Biochemist: The target is the DNA-binding transcriptional activator YeiL, from Bacillaceae.

Target sequence: MKNIQDEKLLQTTLQKYKLDKIVDLEKKPPFSLQYYDANEVILHEGTELESLLFLVDGKVKVTSSVATGKSLLLRFVQPFSIIGDIELIRNVSVQSQIKAVEKSLLIGLPRDYVRKTRIRSPFSECVRFSYTWDFKILTTSLLLPS

Starting minibinder sequence: SDRERLKRMLREIYRAERAYGDARMQLYKIYDNPKDEEDEKEIERLLDEIERLFNLIIRLMADFVDFYEEVNQ

The predicted pose of the binder on its target:
Amino acid sequence: MKNIQDEKLLQTTLQKYKLDKIVDLEKKPPFSLQYYDANEVILHEGTELESLLFLVDGKVKVTSSVATGKSLLLRFVQPFSIIGDIELIRNVSVQSQIKAVEKSLLIGLPRDYVRKTRIRSPFSECVRFSYTWDFKILTTSLLLPS
Amino acid sequence: SDRERLKRMLREIYRAERAYGDARMQLYKIYDNPKDEEDEKEIERLLDEIERLFNLIIRLMADFVDFYEEVNQ
């Protein structure tokens, strides 16, 4: 993971995805801008989530462990998407591994900030739009290495 | 046929994923500013439903992978 100090890119990205509808930008939320290389693990299952994450470029995959020791590919996620929201709301550990499929750009917002401010009515339509399923995509995903 | 069963399993997974997304959407409509006790109860119901759907998706994916491997072994 590489933290990027690029205020112009951050502001352009916040405006592109209308994050003012999620958090009050006038309060200058402590956003971070993070790059991940292909195959880099973004979140490890079972660890404590430190930031709410927003996928703003690239593609990630979500996998989960089952009792048999297998890793199950649950879905691919594309921009724009929120990651870790349920874990923060429920105050539970990371429930699934999140891994970059290709070079990916994420915005992070620290857990403590999110808990103080509660996320506004969202971009739930954006989240649903980001979930794309069909028989062909799922079959291909299950055949790829985890 | 095995292919038709795999298709039915994928459709079930798709429905569960859609329901998961829809429940998250409904949660976010009220989570940041609950109006009253009924909103607080609905938040808890939605969080429970989201957890149920998460576990359901895992079970359905495990069943699908197990069957897929069986028919391709």

Structural biologist: All structures and binding effects here are computed predictions, with no experimental measurements behind them.

Biochemist: What does I58T do to the binder?

Structural biologist: Computed binding stays about level. I58, on helix 2, rests against target S64 and L74, whereas the smaller, more polar threonine only grazes target L72 and L74. Binder F54 picks up contact with L74, which may compensate. The starting design remains our template, the best design so far and the basis for each mutant.

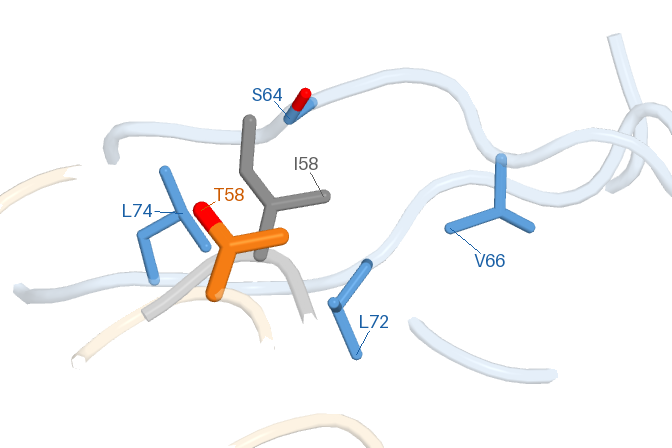
I58T beside target S64, V66, L72 and L74, with the old side chain gray, the new one orange and target residues blue. Here and below, any dashes link polar atoms that lie close in one sampled model; the text goes by what most predictions agree on, which may be fewer bonds.

Biochemist: And Y14F, on helix 1?

Structural biologist: Predicted affinity is essentially unchanged. Either ring lies against target W133, which suggests that the tyrosine hydroxyl adds little there. The template keeps Y14.

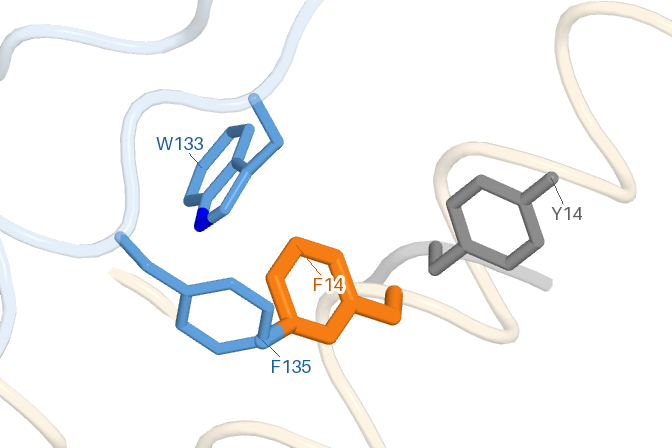
Y14F with target W133 and F135.

Biochemist: How does L27Y fare?

Structural biologist: It is predicted to diminish binding. L27, on helix 1, makes only glancing contact with target I86 and I89. A bulky ring with a polar tip may fit poorly beside those hydrophobic side chains, but the mutant cannot be placed reliably, so that is an inference. L27 stays.

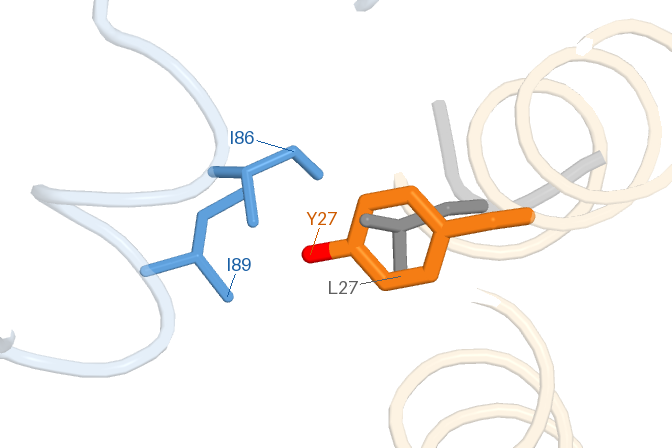
L27Y with target I86 and I89.

Biochemist: What about K7I?

Structural biologist: The calculation has no real preference. Neither lysine nor isoleucine at this helix 1 position holds a consistent contact with the target, so the edit probably lies outside the interface. It is not carried forward.

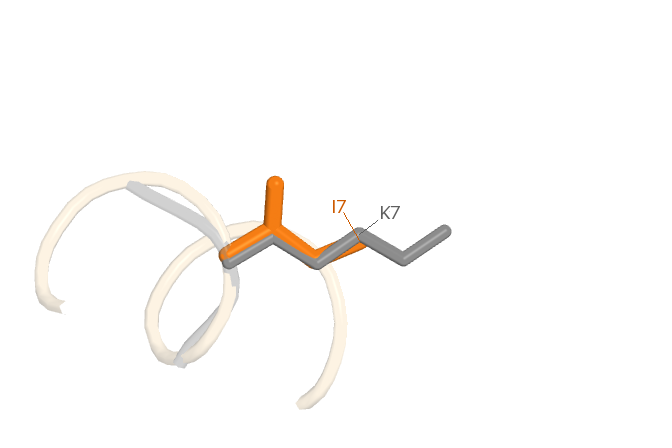
K7I, with the old binder laid onto the new pose and no target residue close enough to draw.

Biochemist: What happens with F54Y/M61W/F64L?

Structural biologist: Computed binding goes down, and the template stands. Along helix 2, F54 meets target Q95, M61 lies against target L72, W133 and L138, and F64 touches target L142. A rigid tryptophan might crowd a space that flexible methionine fits. However, the mutant's placement is uncertain, and any of the three edits could be responsible.

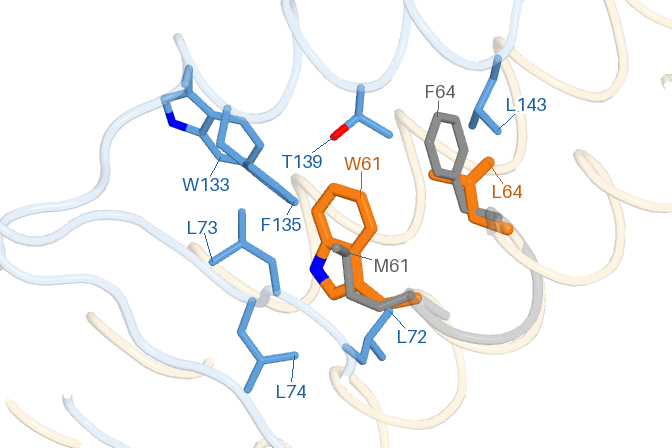
M61W/F64L with target L72, L73, L74, W133, F135, T139 and L143.

Biochemist: How does K29R compare with the template?

Structural biologist: It is expected to neither help nor hurt. K29, on helix 1, has a backbone hydrogen bond with target S121, while arginine keeps the positive charge but finds no lasting partner. That bond seems to count for little. The template retains lysine.

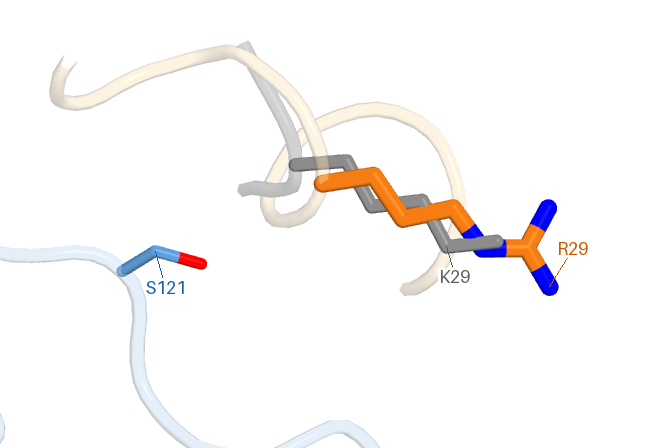
K29R with target S121.

Biochemist: And R18Y?

Structural biologist: Predicted affinity hardly moves. R18, on helix 1, has no stable target contact, and tyrosine there settles against target R128. Aromatic rings often pair well with arginine's flat charged group, but this added contact brings no clear benefit, so the edit is left out.

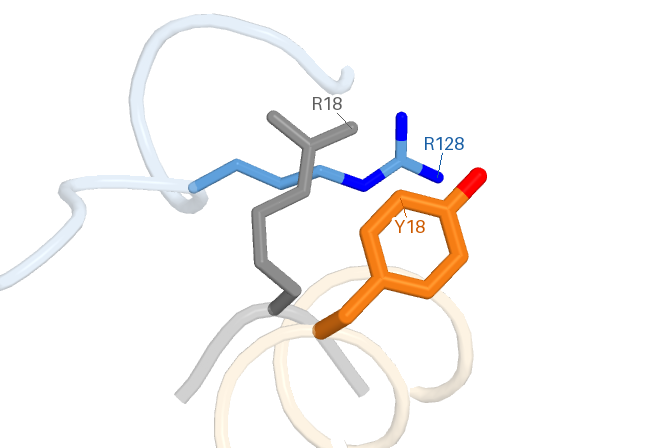
R18Y with target R128.

Biochemist: What comes of L27Y/A62Y/D66Q?

Structural biologist: This mutant is strongly disfavored by the calculation and is set aside. In the template's helix 2, A62 brushes target L72 and D66 forms a salt bridge with target K70. L27Y is already unfavorable alone. Extra bulk at 62 and loss of the charge at 66 may deepen the penalty, though there is no dependable model of the new contacts.

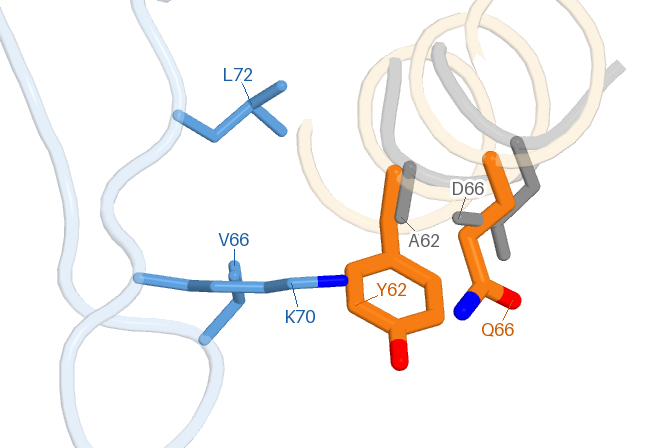
A62Y/D66Q with target V66, K70 and L72.

Biochemist: What is the prediction for Y28F?

Structural biologist: It is expected to hurt binding. Y28, on helix 1, hydrogen-bonds to target D85 and nestles against target D85 and I119. Phenylalanine keeps the ring but lacks the hydroxyl, and the mutant has no well-defined bound position. The likely reason is that the target's carboxylate needs that hydrogen-bond donor. Y28 stays.

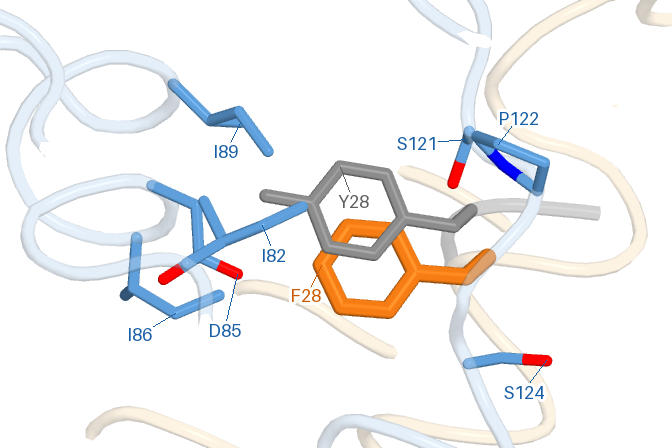
Y28F with target I82, D85, I86, I89, S121, P122 and S124.

Biochemist: And R18K/R24A/M25A, all on helix 1?

Structural biologist: Computed binding is about the same, so the template holds. Position 18 has no steady partner with either residue. R24A removes a salt bridge to target D85 and a hydrogen bond to target Y131. M25A trades packing against target S124, E125 and R128 for faint contact with F123 and S124.

Elsewhere, some contacts disappear, including binder E17's salt bridge to target R75, while binder Y28 gains target I89 and binder A62 gains target V66. Those gains may offset the losses, but the contacts do not fully explain the tolerance.

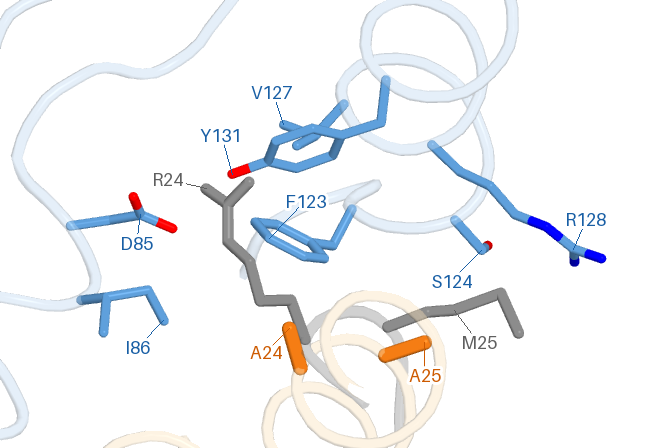
R24A/M25A with target D85, I86, F123, S124, V127, R128 and Y131.

Biochemist: What does I50V do?

Structural biologist: Predicted affinity falls. I50, on helix 2, sits against target I86. Valine is similarly branched and hydrophobic but one carbon smaller, so it may not reach far enough. The mutant's pose is too uncertain to confirm that. The template keeps I50.

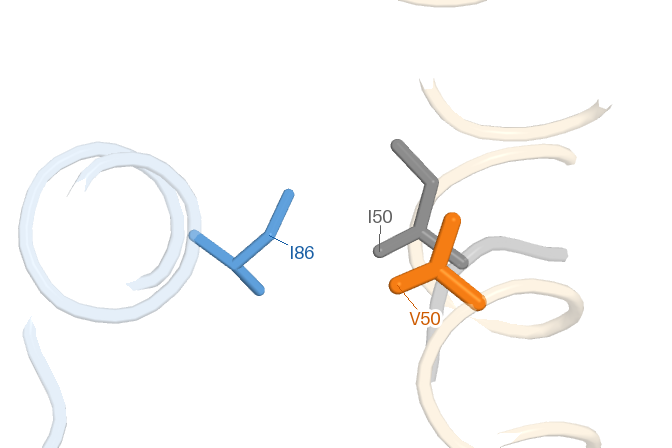
I50V with target I86.

Biochemist: How about M25K/K29I/E44W?

Structural biologist: The combination is predicted to diminish binding and is dropped. Lysine at 25 puts a positive charge where methionine touches target R128, which could be repulsive. K29I changes the residue next to target S121, and E44W adds a large ring where helix 2 just reaches target R90. With three edits and no trustworthy pose, the cause remains open.

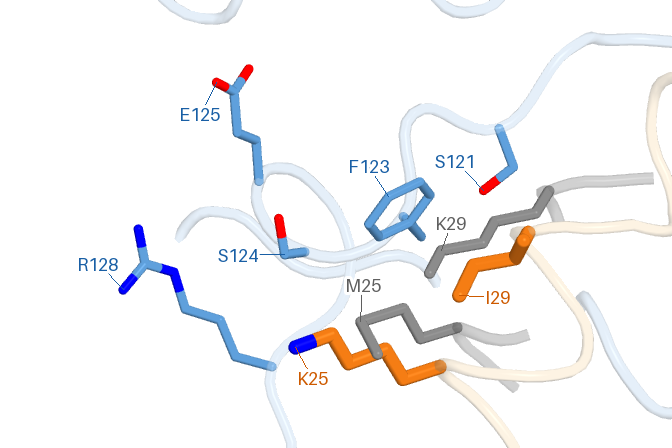
M25K/K29I with target S121, F123, S124, E125 and R128.

Biochemist: And G21F?

Structural biologist: Computed binding goes up. G21, on helix 1, has no side chain and scarcely reaches target Y131, while phenylalanine lies against both V127 and Y131 of the target. It probably fills vacant space, and replacing glycine may also steady the helix. Binder I13 additionally meets target F135, and binder E40 gains a salt bridge with target R118. This mutant becomes the template.

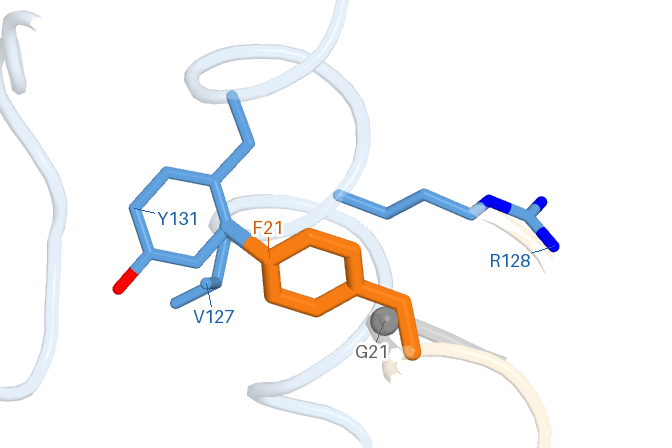
G21F with target V127, R128 and Y131.

Biochemist: What happens with D22P/I43V/L47Q?

Structural biologist: Predicted affinity falls sharply. In the template, L47 on helix 2 rests against target I89 and R90. The mutant adopts a different pose, with Q47 hydrogen-bonding to the backbone of target L73. Position 43 loses its slight touch on target R118, and position 22 has no stable contact before or after. Proline could distort helix 1, and glutamine could spoil a hydrophobic contact, but the effects cannot be separated. None of these edits is kept.

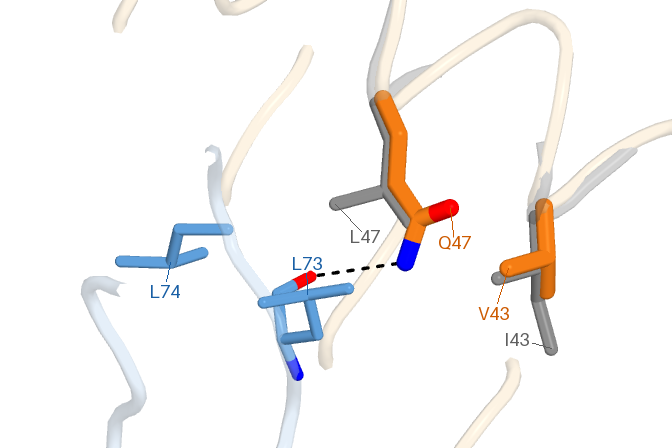
L47Q/I43V with target L73 and L74, the old binder laid onto the new pose.

Biochemist: How does Y20L/F21Y/D48Y fare?

Structural biologist: It is expected to hurt binding greatly, so the template is unchanged. Binder Y20 has no consistent target partner, F21 meets target V127 and Y131, and D48, on helix 2, forms a salt bridge with target R90. Losing that charge pair or burying a hydroxyl at 21 could be costly. The mutant yields no reliable complex to distinguish these possibilities.

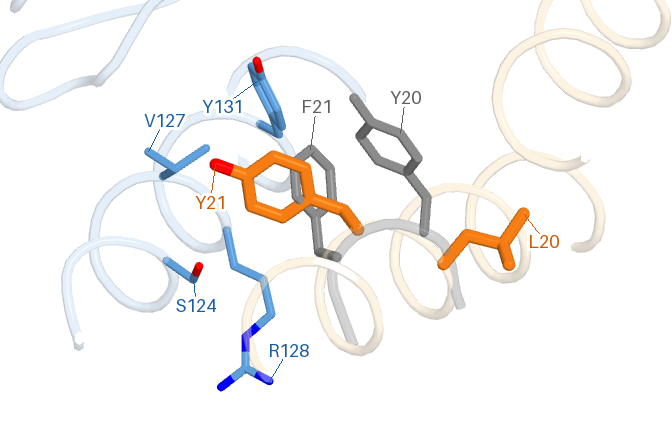
F21Y/Y20L with target S124, V127, R128 and Y131, the mutant laid onto the earlier design's pose.

Biochemist: What about F21K?

Structural biologist: It is predicted to boost binding. Lysine keeps the contact with target Y131 but not the one with V127, and binder M61 loses its contact with target L72. The contacts alone do not explain the gain. Lysine's long carbon chain can lie along an aromatic ring, and its charge can interact with the ring face, so reaching Y131 may matter more than being aromatic. The template now carries K21.

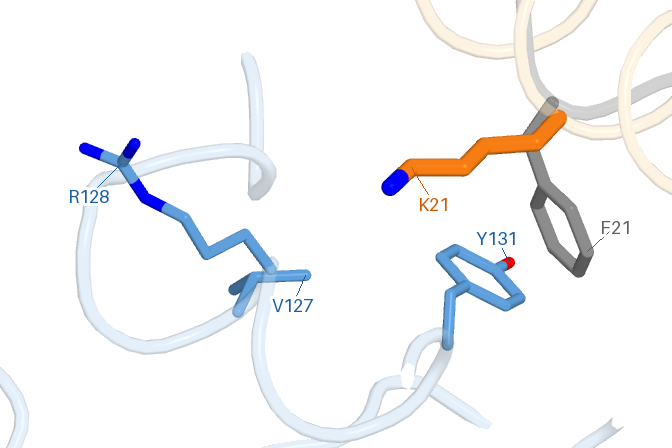
F21K with target V127, R128 and Y131.

Biochemist: And K21F/E51Q/M61K?

Structural biologist: This mutant is favored by the calculation and becomes the template. The restored F21 still meets target Y131. On helix 2, E51Q exchanges a salt bridge with target R90 for a hydrogen bond to target Q95. Where M61 touches target L74 and L138, K61 lies along target L72 and L74 and hydrogen-bonds to the L74 backbone. Binder V65 loses contact with target L72.

Lysine plausibly suits this target strand because it offers a nonpolar stem to the leucines and a donor to the backbone. Since K21 outranks F21 when compared alone, the gain probably comes from E51Q, M61K or both, but neither is isolated.

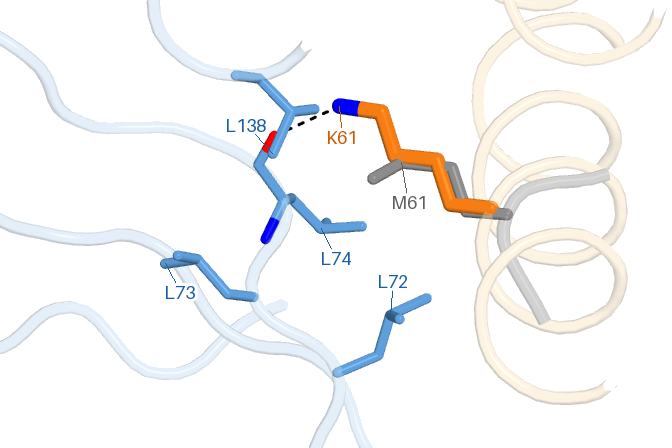
M61K with target L72, L73, L74 and L138.

Biochemist: Which design ranks best overall?

Structural biologist: That last mutant, which differs from the start by G21F/E51Q/M61K. Its predicted binding is far better than the starting design's, and its interface is modelled with confidence.

Final sequence: SDRERLKRMLREIYRAERAYFDARMQLYKIYDNPKDEEDEKEIERLLDEIQRLFNLIIRLKADFVDFYEEVNQ

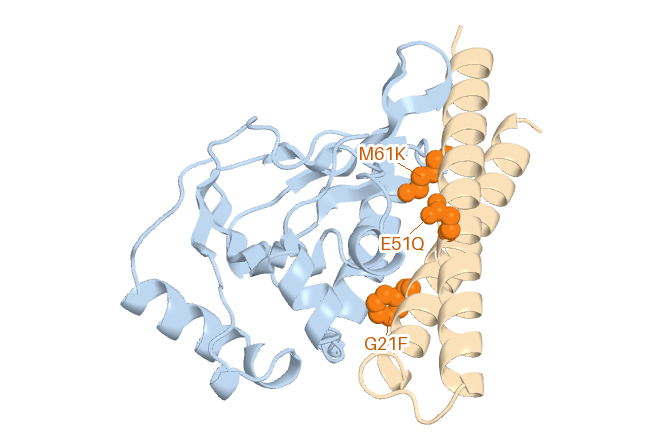
The whole final complex, with the target pale blue, the binder pale orange and the side chains that differ from the start as orange spheres.

Biochemist: So what does this target want from a binder?

Structural biologist: On helix 1, the predictions favor a substantial side chain at 21, lysine or phenylalanine, that reaches target Y131, and tyrosine at 28 to hydrogen-bond with target D85. Around target I86 and I89 they favor aliphatic residues of the appropriate size: leucine over tyrosine at binder 27, isoleucine over valine at 50, and probably leucine at 47.

Along helix 2, the best model pairs binder E40 and D48 with target R118 and R90, respectively, sets binder Q51 and F54 against target Q95, and lays binder K61 along target L72 and L74. Support for these choices comes from modelled contacts and combined edits, so it is less direct. Binder positions 7, 14, 18, 29 and 58 tolerate the single edits tried, and 24 and 25 tolerate alanine in one combination.

The predictions argue against leaving glycine at 21, removing the hydroxyl at 28, putting tyrosine at 27 or shortening 50. More tentatively, they disfavor combinations that put proline in helix 1, make 47 polar, remove the acidic side chain at 48 or 66, or add large rings at 61 or 62.